Designing a nanobody against cold shock-like protein CspA

The target is the bacterial cold shock-like protein CspA: MATGTVKWFNDVKGFGFITPDDGSDDLFAHFSEIQAKGFKSLQENQRVSFDVKRGPKGKQAANIQPL

The starting nanobody, numbered sequentially along its chain, is: QLQLVESGGGLVQAGGSMRLSCAASGTISADYYGWHRQAPGKQRELVARIAGGSTDYDDSVKGRFTISRDNTKNTVYLQMNSLKVEDTAVYYCAAFVYDIGPGGVRDFDYWGQGTQVTVSS

A model of the two together, with the target as the first chain:
């Protein structure tokens, strides 16, 4: 489990990027990985926890939860 | 490379039901599909979306609309129940494809021609 800050997220396209706290490269985030009770979206500068997984299109955030 | 064709729209009385279909064809596949709508004089807005097993709905349609996908037919559906006059709009199917590469993400969106849904009181 890692933590980071949402860099940006496009609601229509359903993806964005998270800047990890550990200084690693920005990480792709897809709405299907967001663990939210309502609409699965992220806000710029939002704090999140996440796992890192390697999906079919490369490295991405998984199990994204608001902090 | 991906073509989307909507069908199933028409005229329906308030309280009624209607199912829209979006047939996808082409040389690429998408995992993320959405239904958007545009009422006269308004901006296009997201209604529902599906990717893999995850779905999202706009609050105005939650509990009334259901998005689903039949992978064997490469078709996405929008089941609309308890229709209201304010649901009147042109409904568009959209697909979103992205590639994650060394330079970041490249993304593409594909849209159908739209199908009119009119809800009368």
């Amino acid at each position: 489990m890692a933590t980071g800050t949402v860099k940006w997220f496009n609601d229509v396209k359903g993806f964005g990027f998270i800047t990890p706290d550990d200084g690693s490269d920005d990480l792709f985030a897809h709405f299907s990985e967001i663990q939210a009770k309502g609409f699965k979206s992220l806000q710029e500068n939002q704090r999140v926890s996440f796992d890192v997984k390697r999906g079919p299109k490369g490295k991405q955030a998984a199990n994204i939860q608001p902090l | 490379q991906l073509q989307l064709v909507e069908s199933g729209g028409g005229l329906v009385q308030a309280g009624g039901s209607m199912r829209l279909s979006c047939a996808a064809s082409g040389t690429i596949s998408a995992d993320y599909y959405g239904w958007h709508r545009q009422a006269p004089g308004k901006q296009r807005e997201l209604v529902a979306r599906i990717a893999g097993g995850s779905t999202d709905y706009d609050d105005s349609v939650k509990g009334r609309f259901t998005i689903s996908r039949d992978n064997t037919k490469n078709t996405v559906y929008l089941q609309m129940n308890s229709l209201k006059v304010e649901d009147t709009a042109v409904y568009y199917c959209a697909a979103f494809v992205y590639d994650i590469g060394p330079g970041g993400v490249r993304d593409f969106d594909y849209w159908g021609q739209g199908t009119q849904v009119t809800v009368s009181s």

All structures and outcomes here are computed predictions, not measurements.

What happens with a swap of D to N at position 56 of the nanobody? In CDR2, D56 lies against the target's F31, F39 and K40, forming both a backbone hydrogen bond and a salt bridge with K40. Predicted binding is about the same, so the starting design remains the current lead. Asparagine keeps everything but the salt bridge, suggesting that the charge is dispensable.

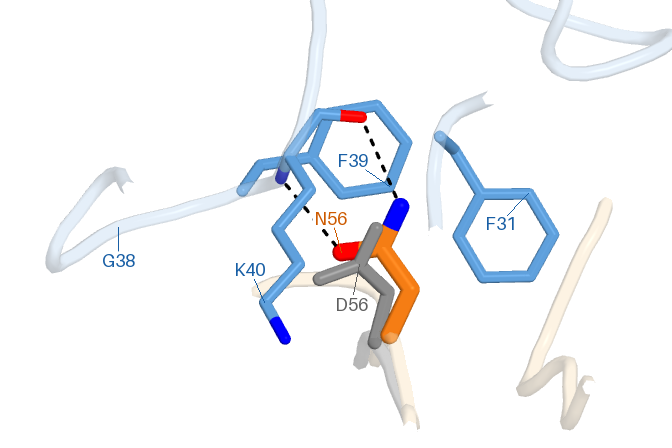
D to N at position 56, with the old side chain gray, the new one orange and target residues F31, G38, F39 and K40 blue. Each close-up shows one of several predicted models, with close polar atoms joined by dashes; only those that persist from model to model count as bonds in the text.

How about D to M at position 56, offering that same patch a longer, nonpolar side chain? This swap is predicted to be harmful and is dropped. The mutant has no reliably placed complex to inspect, but the contrast with asparagine suggests that a short hydrogen-bonding group matters.

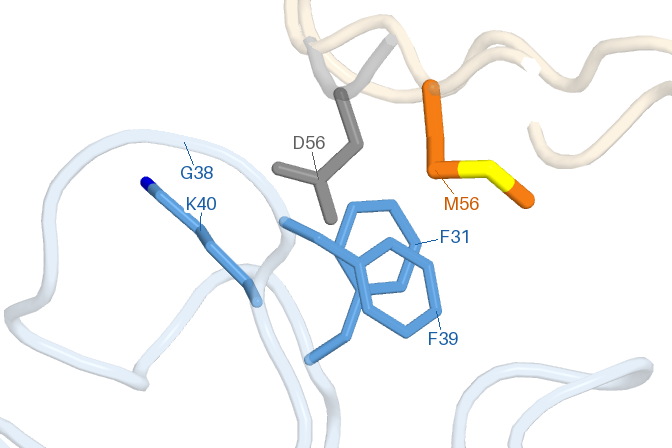
D to M at position 56, near target residues F31, F39 and K40.

What does R to Y at position 49 do? This CDR2 arginine hydrogen-bonds to the target backbone at D11 and K40 and rests on F31 and F39. The mutant scores below the current lead, and its placement on CspA is uncertain. Tyrosine probably cannot reproduce arginine's reach to separate stretches of backbone.

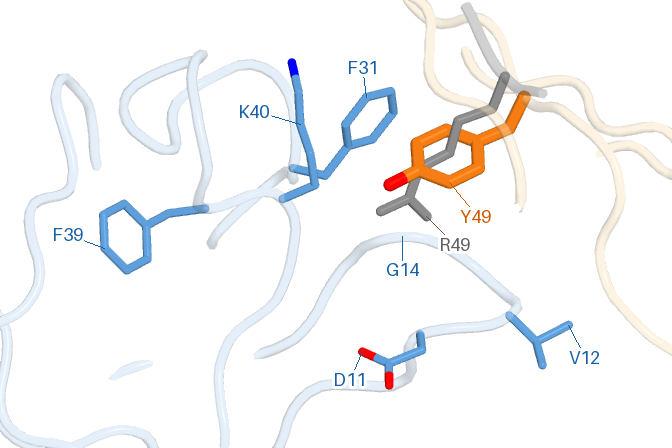
R to Y at position 49, near target residues D11, F31, F39 and K40.

Next door, I50 only grazes the target's F31, so what follows from I to F at position 50? The swap is predicted to be harmless, but brings no gain and is not kept. Although a few contacts shift elsewhere, the larger ring also makes only glancing contact with F31.

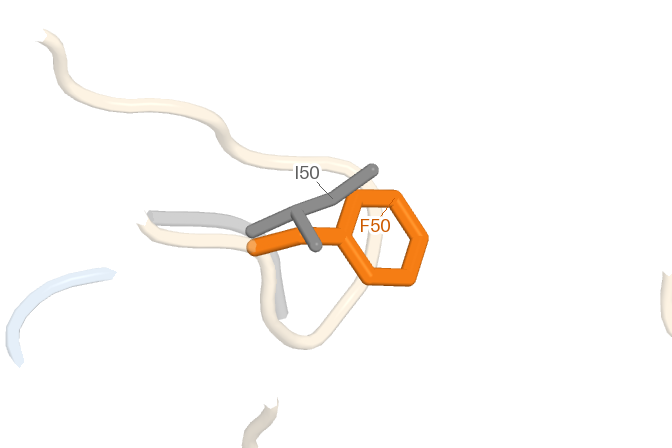
I to F at position 50, with no target residue close enough to draw.

What if the swap is R to I at position 49, replacing the arginine beside the target's F31 and F39 with pure hydrocarbon? This mutant underperforms the current lead in silico and yields no dependable binding geometry. Taken with tyrosine, it suggests that hydrophobic packing cannot substitute for arginine's hydrogen bonds.

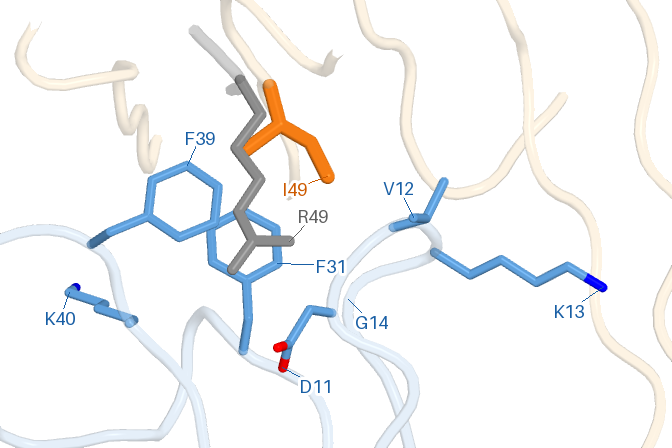
R to I at position 49, near target residues D11, F31, F39 and K40.

How does CDR1 respond to Y to K at position 32? The tyrosine touches the target's K13 and F31 and hydrogen-bonds to the backbone of V12. Predicted binding is weaker, so tyrosine stays. No trustworthy arrangement emerges, though losing the ring and putting a positive charge near K13 are plausible costs.

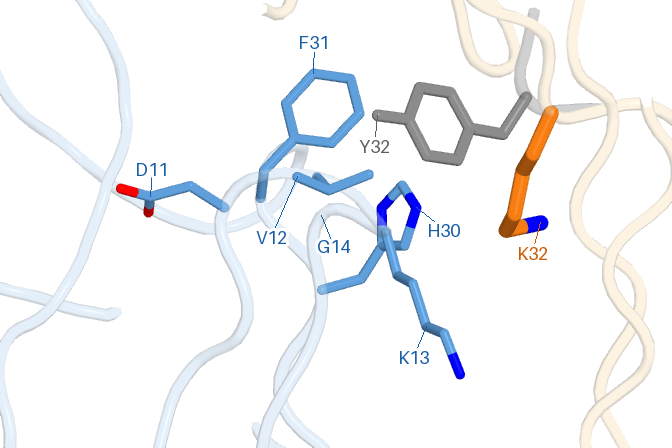
Y to K at position 32, near target residues V12, K13 and F31.

In CDR3, what comes of G to W at position 104, where glycine has no consistent contact with CspA? Predicted binding is far stronger, and this mutant becomes the current lead. Tryptophan itself only brushes the target's F17. Around it, however, the nanobody's P102 now meets target D25, G103 forms a backbone-to-backbone hydrogen bond with target D26, and V105 reaches target W8, while some packing on target K13 is lost. The gain may come from how the loop sits.

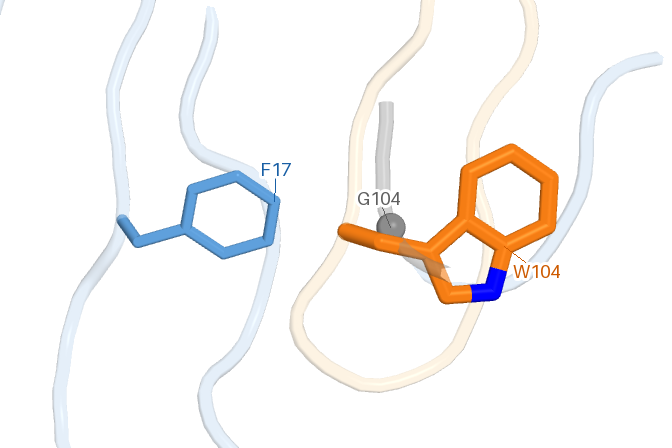
G to W at position 104, beside target residue F17.

What about I to M at position 100 together with V to Y at position 105? I100 contacts the target's F28, K57 and G58, while V105 sits on its aromatic W8, F15, F17 and F28. The pair is predicted to destabilize the complex and is discarded. Methionine loses G58, tyrosine loses F28, and the loop's contacts with target D25 and D26 disappear. Compact, branched side chains may fit better, but neither swap can be blamed alone.

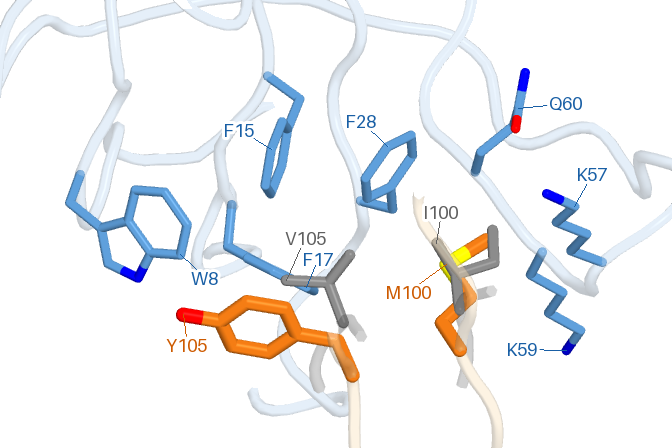
I to M at position 100 and V to Y at position 105, near target residues W8, F15, F17, F28 and K57.

Does F to L at position 96 make a difference? In the current lead, this CDR3 phenylalanine leans on the target's K13. The swap is predicted to be helpful and is carried forward. Leucine keeps K13 and adds target F15, perhaps because a smaller side chain settles between them more easily. The nanobody's Y32 also regains K13, although its S54 loses a hydrogen bond and its D109 a salt bridge.

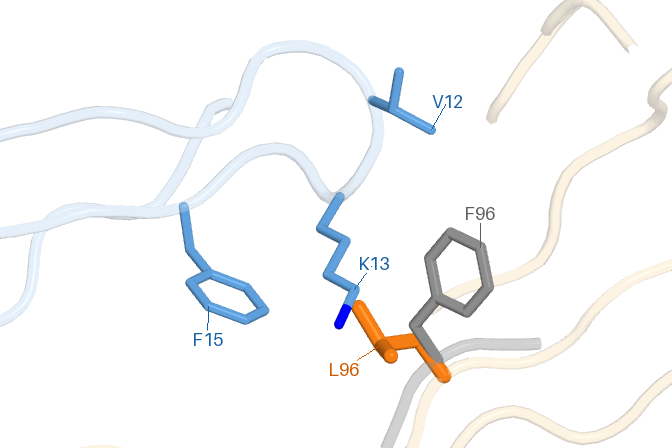
F to L at position 96, near target residues V12, K13 and F15.

What results from R to K at position 106 plus F to K at position 108, when neither CDR3 residue consistently touches the target? The mutant scores above the current lead and replaces it. Neither lysine makes lasting contact either. The nanobody's S54 recovers its hydrogen bond to the backbone of target S32, and D56 loses its salt bridge to target K40. These contacts do not explain the gain, and the swaps' contributions cannot be separated.

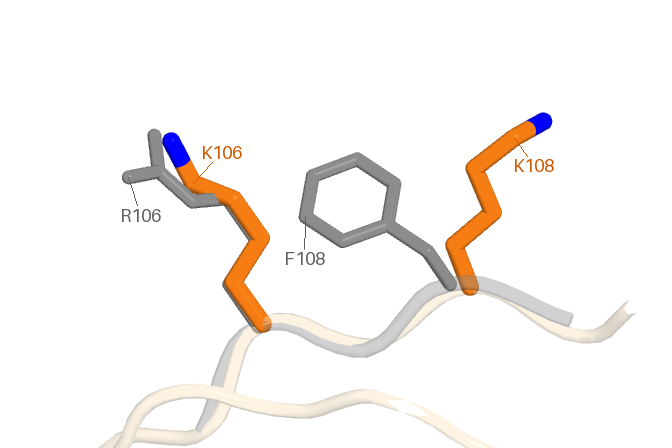
R to K at position 106 and F to K at position 108, with no target residue close enough to draw.

How does Y to H at position 32 fare, changing the ring that meets the target's V12, K13 and F31? It scores level with the current lead and is not adopted. Histidine keeps F31, packs against target H30, and hydrogen-bonds to H30 and the K13 backbone. Given the lysine result, a polar ring seems to be what suits this position.

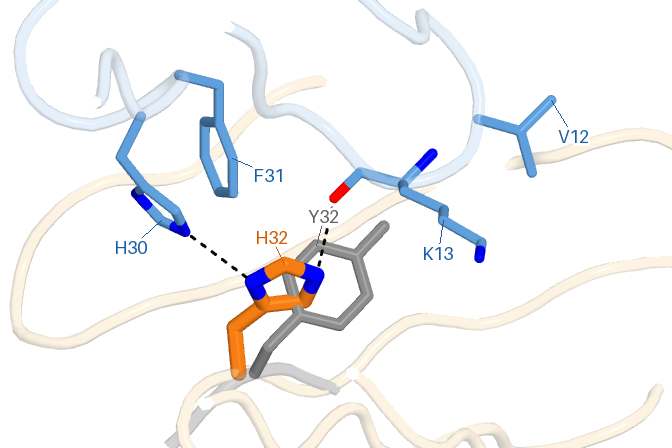
Y to H at position 32, near target residues V12, K13, H30 and F31.

Tryptophan still only skims the target's F17, so what does W to G at position 104 do now? The reversal is predicted to be harmful, and tryptophan stays. Glycine makes no stable contact, and elsewhere in CDR3, Y98 loses a hydrogen bond to target H30, I100 leaves target G58 and P102 leaves target D25. This again suggests that tryptophan supports the loop's shape.

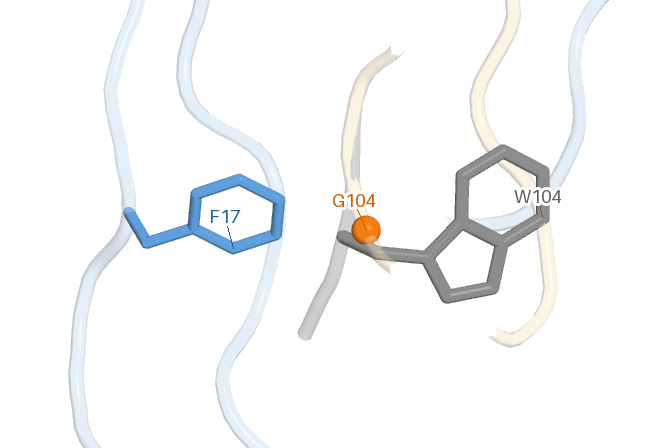
W to G at position 104, beside target residue F17.

What if T to A at position 55 accompanies W to Y at position 104? T55 hydrogen-bonds through its backbone to target K40, and W104 lightly touches target F17. The mutant scores far below the current lead. Both contacts survive, yet CDR3 loses its contacts with the target's D25, D26 and G58. Tyrosine may support the loop less well, but a cost from alanine cannot be excluded.

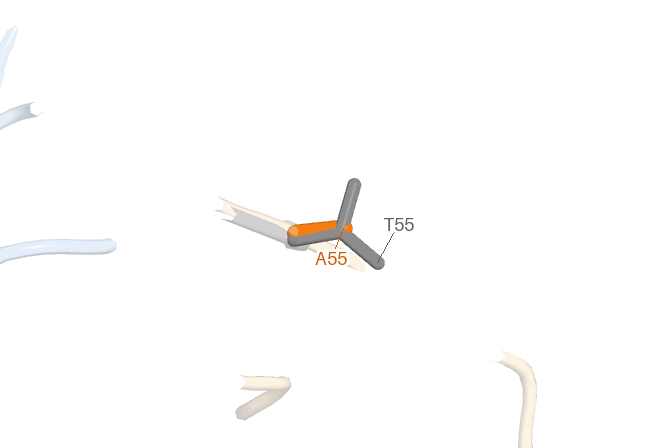
T to A at position 55, with no target residue close enough to draw.

What is the effect of G to H at position 103, where glycine's backbone bonds to that of target D26? Predicted binding is far weaker, so glycine is retained. Histidine loses that bond and barely reaches target F17, while neighboring residues let go of the target's W8, D25 and G58. The loop probably needs glycine's small size or backbone freedom here.

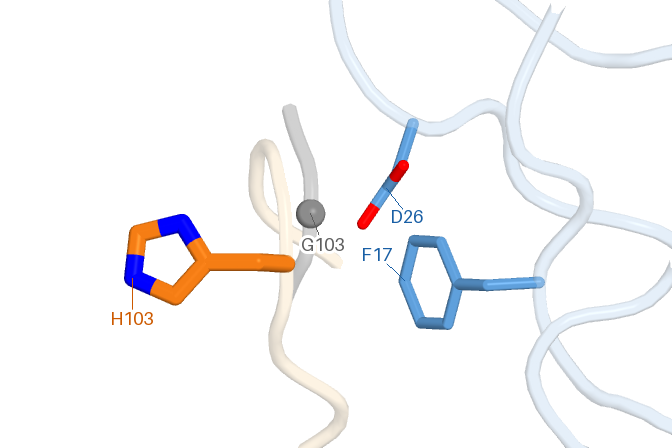
G to H at position 103, near target residues F17 and D26.

How does Y to H at position 98 turn out? This CDR3 tyrosine lies against the target's F28, H30 and K57, hydrogen-bonding to H30 and, through its own backbone, to K57. The mutant underperforms the current lead in silico. Histidine keeps F28 and the backbone bond but loses H30 and the packing on K57, probably because it is too short.

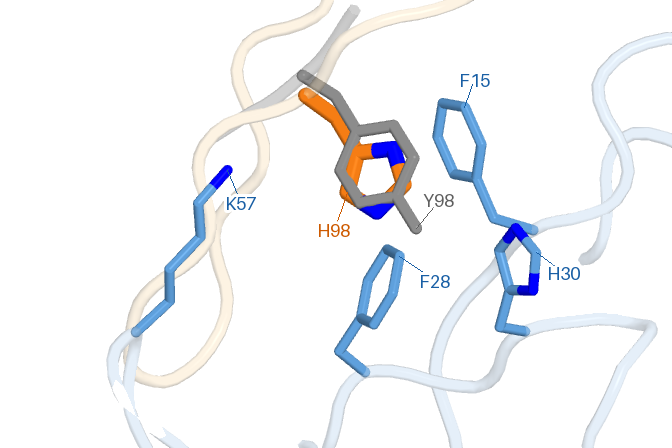
Y to H at position 98, near target residues F15, F28, H30 and K57.

And what of W to S at position 104, putting a small polar residue where tryptophan grazes target F17? The swap is predicted to destabilize the complex and is set aside. Serine grazes F17 too, but hydrogen bonds to the target's H30 and S32 vanish elsewhere, as does packing on G58. Proximity to F17 thus seems not to account for tryptophan's advantage.

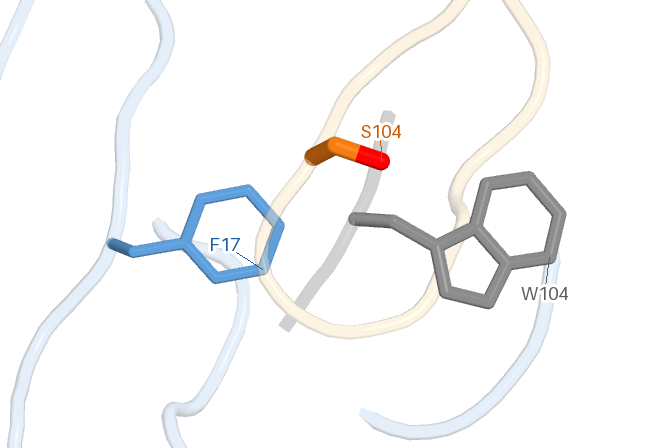
W to S at position 104, beside target residue F17.

The best design overall carries F to L at position 96, G to W at position 104, R to K at position 106 and F to K at position 108. Its predicted binding is far stronger than the starting design's, and its sequence is: QLQLVESGGGLVQAGGSMRLSCAASGTISADYYGWHRQAPGKQRELVARIAGGSTDYDDSVKGRFTISRDNTKNTVYLQMNSLKVEDTAVYYCAALVYDIGPGWVKDKDYWGQGTQVTVSS

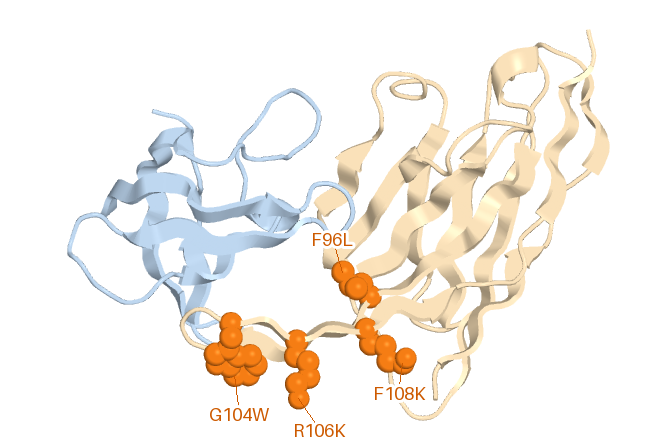
The final complex, with the target pale blue, the nanobody pale orange and side chains that differ from the start as orange spheres.

The predictions favor a binder that covers CspA's exposed aromatic rings while hydrogen-bonding to the backbone nearby. Around the target's F31 and F39, that means arginine at nanobody position 49, a short polar residue such as D or N at 56, and a polar ring such as Y or H at 32. Across the target's W8, F15, F17 and F28, they favor the nanobody's L96 and Y98 with the branched pair I100 and V105, in a loop apparently shaped by G103 and W104. Lysines at 106 and 108 are favored as a pair, for reasons the contacts leave open.

The predictions argue against hydrophobic replacements at 49 or 56, lysine at 32, histidine at 98 or 103, methionine at 100 combined with tyrosine at 105, and small residues at 104, however little that position touches the target.